A minibinder at the strand edge of a Rhodobacterales cupin

The starting design was a 69-residue minibinder that laid one of its strands alongside a strand of the target, a Cupin 2 conserved barrel domain-containing protein from Rhodobacterales. The structures and binding outcomes described here were all computed, not measured.

Target sequence: MKVEKRHIRSFRVHPLGFYYLVLSSGEVTRRLHVYSENADFSADNTWHTHEFDLDSNVLAGSIKNYIAEFVPDREANLKEFSVTYDDGRSILHETGRLGAISEVVNFTCGAGQHYFIKAGTIHRAKNMDSRCVTHVRMRHQGQKIFSYGSEESPFLRRQVSDTESSEIFEILRENDLIAF

Starting binder sequence: VLVQAGGSYVMLPIENPDEDDEDDEEAMEATVDEVLATLEEHGLPPVSRDEIRKIYREQKKKLRRIRAQ

This is the structural model for those sequences.
Amino acid sequence: MKVEKRHIRSFRVHPLGFYYLVLSSGEVTRRLHVYSENADFSADNTWHTHEFDLDSNVLAGSIKNYIAEFVPDREANLKEFSVTYDDGRSILHETGRLGAISEVVNFTCGAGQHYFIKAGTIHRAKNMDSRCVTHVRMRHQGQKIFSYGSEESPFLRRQVSDTESSEIFEILRENDLIAF
Amino acid sequence: VLVQAGGSYVMLPIENPDEDDEDDEEAMEATVDEVLATLEEHGLPPVSRDEIRKIYREQKKKLRRIRAQ
């Protein structure tokens, strides 16, 4: 899989702390995710779920996934939010549940390794190297989306800047992911 | 349930973590089937059904402890 140079500027910033490019859309949406420790946009890597089955192949670097359970408790301080999308923005709505997150398992994948996480699973991910690239397939299931202890401000998934574009290009080029 | 095969991972939920094992066998077998199908879809080496069942039951116990807190 390779990315044409002219498409690098079409990457966008993601609220979970990575740049992404939509490669194709449909029943299965394919995205390329690029993580860099030099990313300077504001992001919040919170515990969350997806409406889709997450199918990821690690192309460069490594990534650690944490899987958790939400334990309802009226006396706890962590808020559960449901998430909807309006005009490219994530909107958070309080569900009224309070509780705590309890980590169940975690695992790390490096280049050439693959992971699958079923829709509705509470998780978060962290790149374990300064640069990480994953190819993600999302099989849409229409599950309700939740986020835990999230910031209340909407997040705009803006297009990358020229500086960000240059960094993404270098990461992809170094890993032989650019089509010339 | 987290199943590792050839350095790769498949994470599927346990649908009825509080159910007794006797009443959960059908759900467990459906989960085992889905793990195997997912491994095959991605060209990953198969894991024996017995090993997946063992992992399922171990993870179910852990989840029951977490939920009981």
């Amino acid at each position: 899989m390779k990315v044409e140079k002219r498409h690098i500027r079409s990457f966008r910033v993601h609220p979970l702390g990575f740049y992404y490019l939509v490669l194709s859309s449909g029943e299965v949406t394919r995205r390329l995710h690029v993580y860099s420790e030099n990313a300077d946009f504001s992001a919040d890597n919170t515990w969350h779920t997806h409406e889709f089955d997450l199918d990821s192949n690690v192309l460069a670097g490594s990534i650690k996934n944490y899987i958790a359970e939400f334990v309802p408790d009226r006396e706890a301080n962590l808020k559960e939010f449901s998430v909807t999308y309006d005009d490219g923005r994530s909107i958070l709505h309080e569900t009224g549940r309070l509780g705590a997150i309890s980590e169940v398992v975690n695992f790390t994948c490096g280049a050439g390794q693959h992971y699958f996480i079923k829709a509705g699973t509470i998780h978060r991910a962290k790149n374990m190297d300064s640069r990480c690239v994953t190819h993600v397939r999302m099989r849409h299931q229409g599950q309700k989306i939740f986020s835990y202890g999230s910031e209340e401000s909407p997040f705009l998934r803006r297009q990358v800047s020229d500086t960000e574009s240059s960094e993404i290009f270098e990461i992809l080029r170094e890993n032989d992911l650019i089509a010339f | 349930v987290l199943v590792q095969a050839g350095g790769s991972y498949v994470m599927l939920p346990i649908e009825n973590p509080d159910e007794d094992d006797e009443d959960d066998e059908e759900a467990m077998e459906a989960t085992v089937d889905e793990v195997l199908a997912t491994l095959e879809e991605h060209g990953l080496p198969p894991v024996s059904r017995d090993e997946i069942r063992k992992i399922y039951r171990e993870q179910k116990k852990k989840l029951r402890r977490i939920r009981a807190q």

In the binder's second strand, Y9 and M11 made backbone hydrogen bonds to target H114, F116 and K118. Their side chains, with binder L2, covered a hydrophobic patch formed by target I67, V105, F107, C109 and I117. On the other face, binder V10, L12 and T38 gathered around target F116. The binder's first helix formed salt bridges to target K118 and R139, while its second lay over target V104 and E69. Each variant was built from and compared with the best design so far, called the reference.

The first variant combined V10A, E34M and Q59L, and was a poorer predicted binder. Alanine hardly reached target F116, methionine gave up the salt bridge to target K118, and L59 only grazed target V104. Either loss could have mattered, but their effects could not be separated.

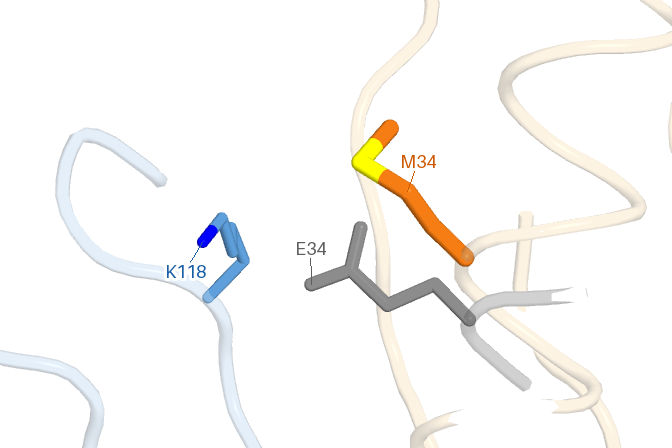
E34M beside target K118, with the old side chain in gray, the new one in orange and the target in blue. Each close-up shows one of several predicted models, with close polar atoms joined by dashes; a bond that most other predictions lack is treated as absent in the text.

Y9W, made alone, scored below the reference. Tryptophan kept the strand pairing and the contact with target F107 but lost target C109, and binder I66 came away from target V104. The larger ring may have fitted the patch less well and shifted the binder.

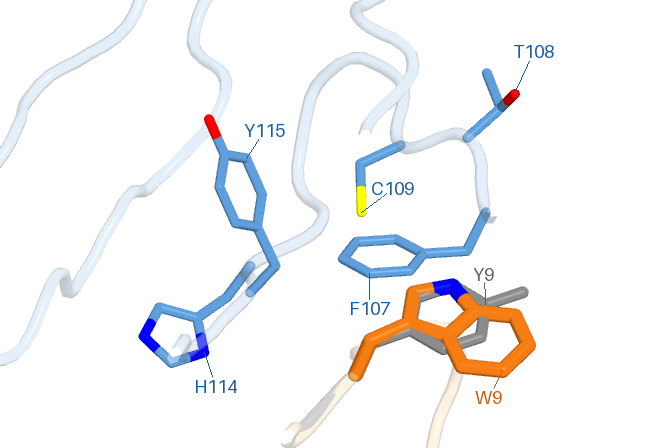
Y9W among target F107, C109, H114 and Y115.

With L12Y and P13I together, the modelled interface improved greatly. Y12 lay against target F116 and K118, as leucine had, while loop residue 13 moved its contact from target K118 to G120. The gain came despite losing the hydrogen bond from binder G7 to target Q113 and the salt bridge from binder E34 to target K118. Removing proline perhaps let the end of the strand settle against the target loop, though neither substitution was tested alone. Both were carried forward.

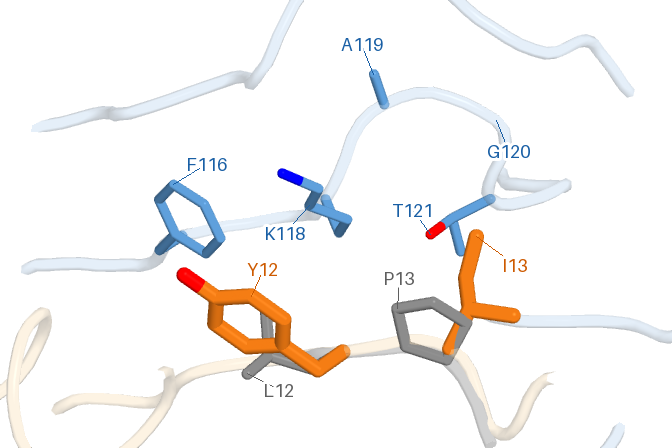
L12Y and P13I with target F116, K118, G120 and T121.

Next came M11Y, which gave a better predicted binder and joined the reference. Tyrosine preserved the backbone hydrogen bonds and the contacts with target I67 and T121, and exchanged target I117 for V105. A broad, rigid ring plausibly covered this largely nonpolar surface better than flexible methionine.

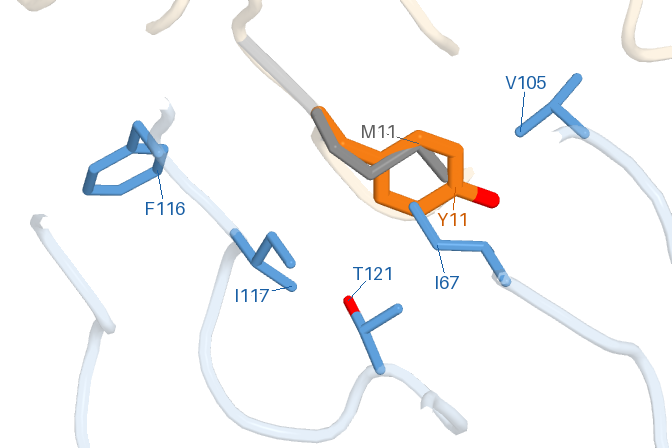
M11Y among target I67, V105, I117 and T121.

For Y9I, the predicted effect was strongly negative. Isoleucine stayed paired with the target strand and still touched target F107, but met Y115 in place of C109. Both replacements of binder Y9 had thus lost target C109, suggesting that tyrosine's particular shape and reach mattered more than hydrophobicity alone.

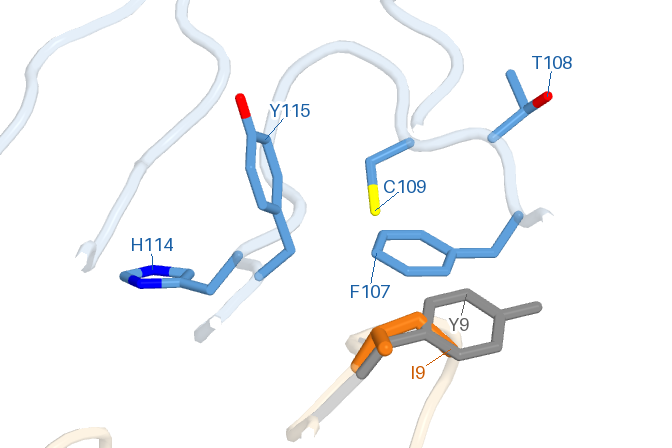
Y9I with target F107, C109 and Y115.

A variant carrying L2Q, E34D and L63F was far less likely to bind, by the model. It could not be placed reliably, so its contacts were unknown. In the reference, binder L2 had covered target V105 and F107, E34 had brushed target K118, and L63 had rested on target V104. A polar glutamine on the hydrophobic patch was one possible cause.

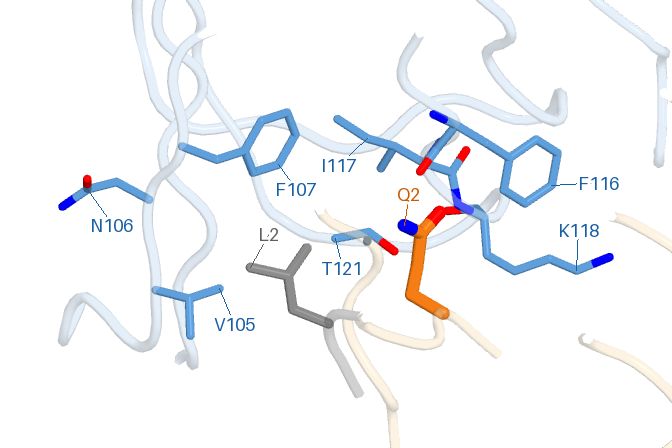
L2Q near target V105 and F107, with the variant laid onto the reference pose.

S8D with H42N scored far below the reference, again without a dependable pose. Binder S8 had hydrogen-bonded to the backbone of target H114, and binder H42 to target D55. Aspartate cannot donate a hydrogen bond as serine's hydroxyl can, and asparagine is shorter than histidine, but the responsible change could not be identified.

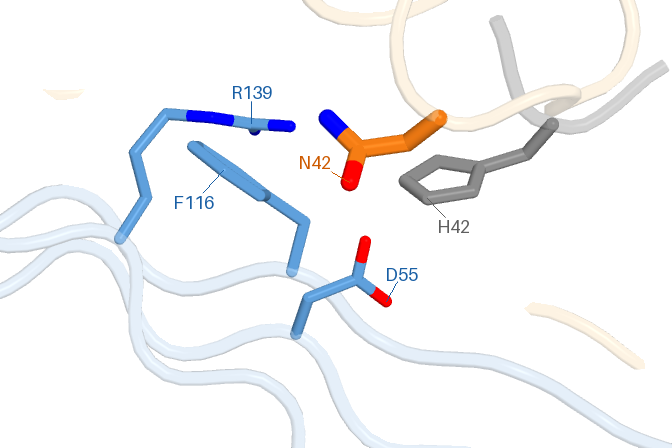
H42N near target D55, F116 and R139, with the variant superimposed on the reference pose.

When E34I, E41D and L63F were combined, the result was a much poorer predicted binder whose placement was uncertain. The substitutions removed a charge near target K118, shortened the acid paired with target R139, and enlarged the side chain at target V104. L63F had now appeared twice in variants lacking a clear pose, which made it suspect without establishing it as the cause.

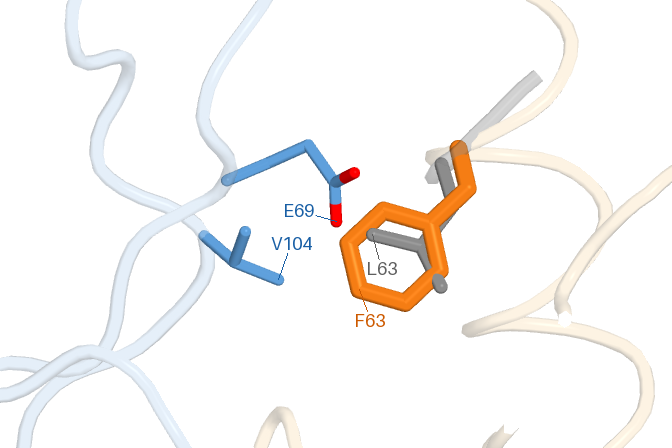
L63F beside target E69 and V104, with the variant overlaid on the reference pose.

The single substitution Q59K made the modelled interface deteriorate sharply. Glutamine, in the second helix, had only skimmed target V104 and V105, and lysine skimmed V105 alone. Binder I66 lost target V104, while binder G7 regained its hydrogen bond to target Q113. A charge beside these valines may have unsettled the helix, although the contacts hardly explained so large an effect.

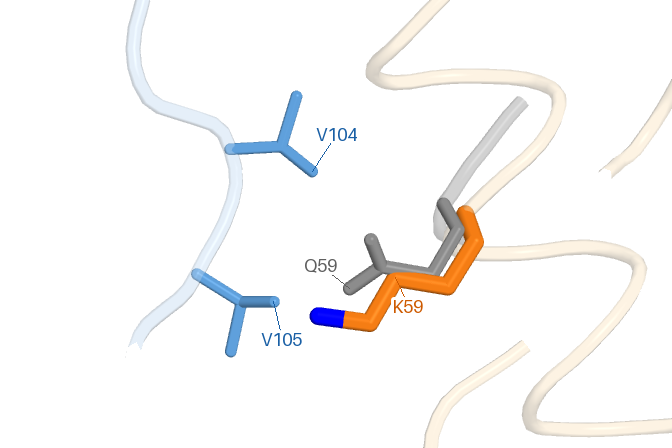
Q59K next to target V104 and V105.

The next variant, Y12L with T38I and H42L, scored above the reference. The restored L12 still met target F116 and K118, and I38 kept threonine's contact with F116. L42 gave up the hydrogen bond to target D55 and leaned on target H114 instead. Binder I13 also reached target K118, and binder E34 recovered its salt bridge there. A more hydrophobic face on the first helix probably suited the target's rings, but the credit belonged to the set. All three were kept.

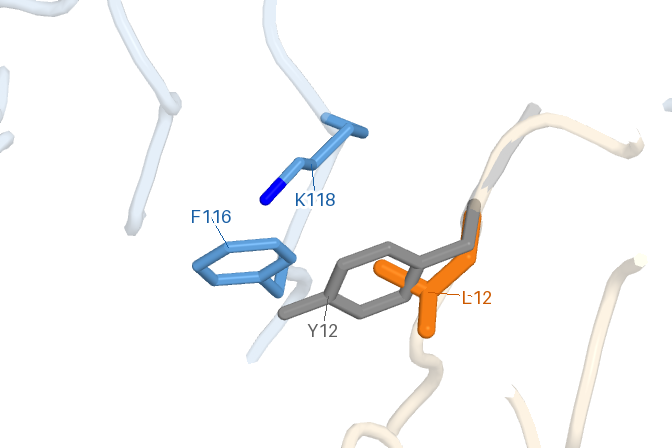
Y12L with target F116 and K118.

Together, Y11V, Q59F and L63S had a large negative predicted effect. V11 kept the strand pairing and target I67, but traded target V105 and T121 for F107 and I117, and binder I13 shifted from target K118 to T121. F59 settled against target V104, whereas S63 left that valine and hydrogen-bonded to target E69. The smaller side chains at 11 and 63 may have cost more coverage than the phenylalanine supplied.

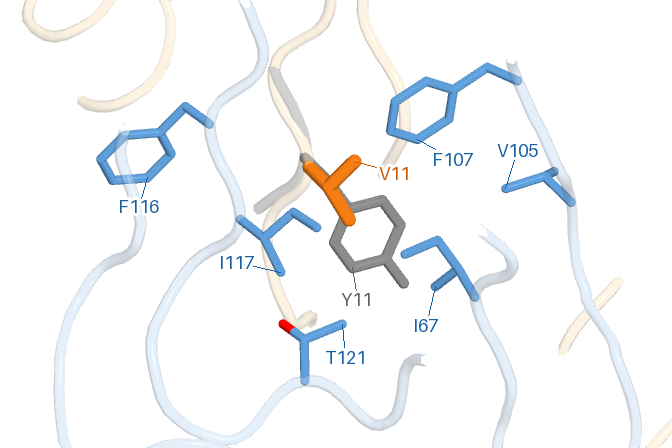
Y11V among target I67, V105, F107, I117 and T121.

Q59N left the predicted binding essentially unchanged and was not adopted. The shorter amide made no lasting contact, so glutamine's light touch on target V104 and V105 seemed dispensable. By comparison, lysine's penalty had probably come from its charge or length.

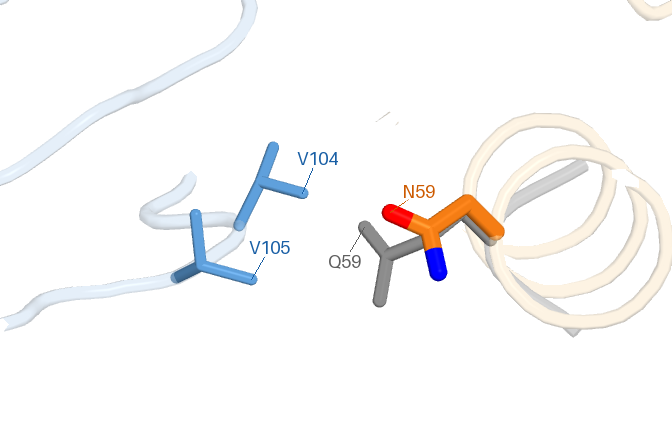
Q59N beside target V104 and V105.

Pairing L12P with E41Q made the design much less likely to bind, by the model. P12 lost target F116 and scarcely reached K118, while Q41 could no longer form the salt bridge to target R139. Proline lacks a backbone NH and fits strands poorly, which made it the likelier cause.

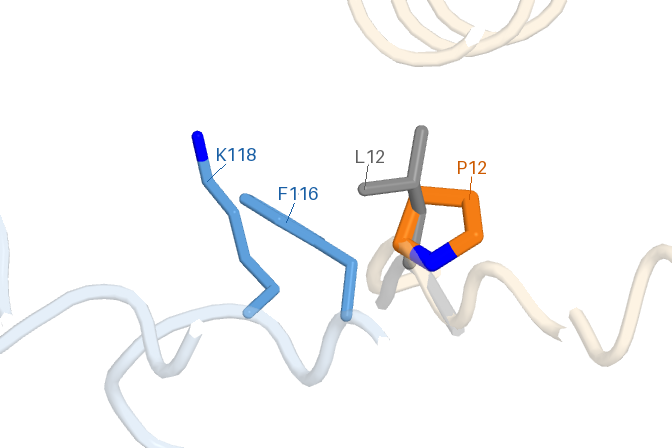
L12P next to target F116 and K118.

With E34Y, L63Y and Q69N, the modelled interface deteriorated. Y34 lay against target K118 and replaced the salt bridge with hydrogen bonds to target D53 and K118. Y63 kept leucine's contacts with target E69 and V104, and the binder's terminal residue 69 made no stable contact in either form. The lost charge pair or the added bulk might have outweighed the new hydrogen bonds.

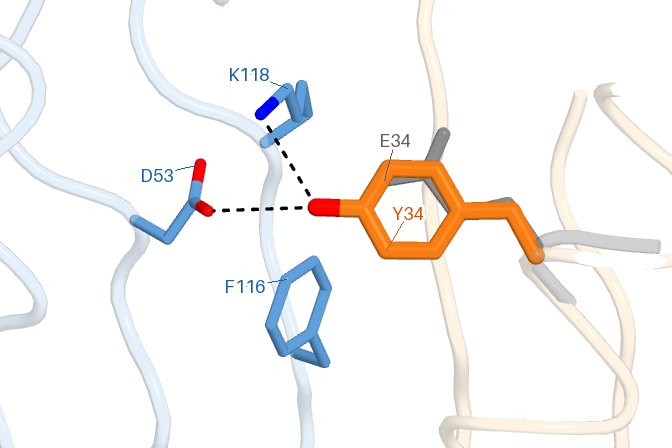
E34Y with target D53, F116 and K118.

The charge reversal E41K scored about level with the reference, which was retained. A salt bridge to target R139 had given way to neighbouring positive charges, with no evident penalty. That bridge apparently contributed little, strengthening the case against proline in the earlier L12P and E41Q pair.

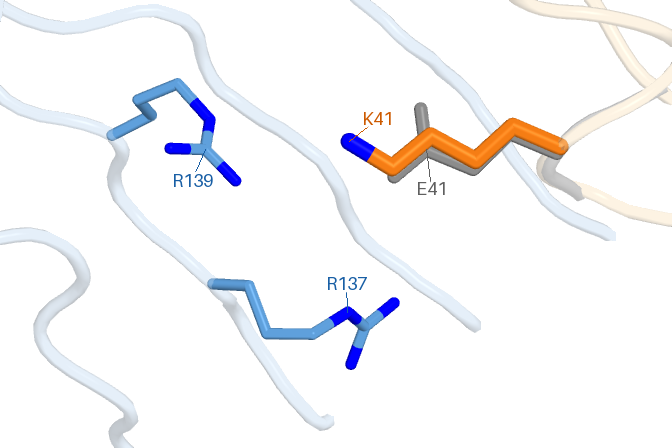
E41K near target R137 and R139.

S8Y, Y11I and I13V together produced a far poorer predicted binder. Y8 still touched target H114 but lost the hydrogen bond to its backbone. I11, like valine before it, contacted target F107 and I117 instead of V105 and T121. V13 left target K118 and G120, only brushing A119 and T121, and binder L42 moved from target H114 to D55. Any of these changes along the strand and loop could have contributed.

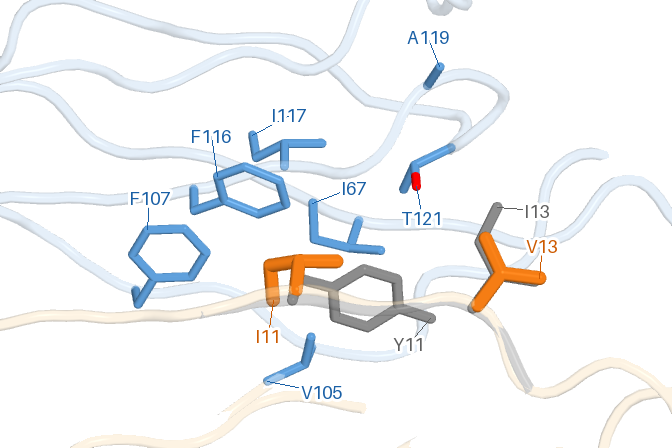
Y11I and I13V with target I67, V105, F107, I117, A119 and T121.

The best design overall was the reference established by Y12L, T38I and H42L. It differed from the start by M11Y, P13I, T38I and H42L, and was a far better predicted binder with a confidently modelled interface.

Final binder sequence: VLVQAGGSYVYLIIENPDEDDEDDEEAMEATVDEVLAILEELGLPPVSRDEIRKIYREQKKKLRRIRAQ

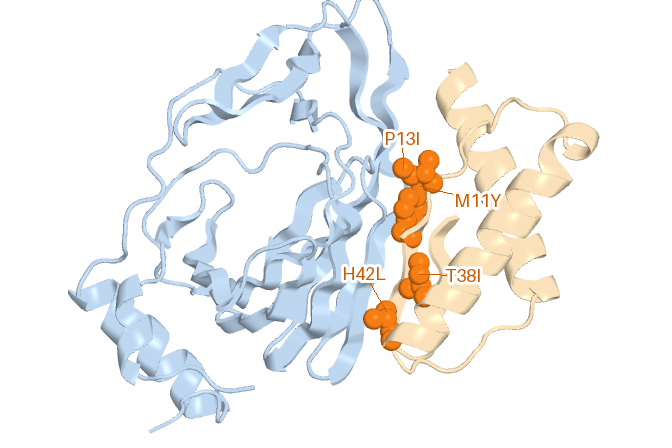
The whole final complex, with the target in pale blue, the binder in pale orange and side chains that differ from the start as orange spheres.

The predictions favored a binder strand paired with target H114 through K118, with well-fitted side chains on both faces. On one face they preferred tyrosine at binder 9, against target F107 and C109, and at binder 11, across target I67, V105 and T121, with L2 alongside. On the other, the best design surrounded target F116 and H114 with aliphatic V10, L12, I38 and L42. It also kept S8 bonded to the target backbone, I13 against the target loop, and L63 and I66 on target V104. Of these choices, only the tyrosines were supported by single substitutions.

Salt bridges appeared secondary, since the charge at binder 41 could be reversed and a large predicted gain came while binder E34 lost its bridge. The predictions argued against tryptophan or isoleucine at binder 9 and lysine at 59, where a neutral amide sufficed. Less directly, they disfavored proline at 12, valine or isoleucine at 11, aromatic rings at 63, and replacing L2 or S8.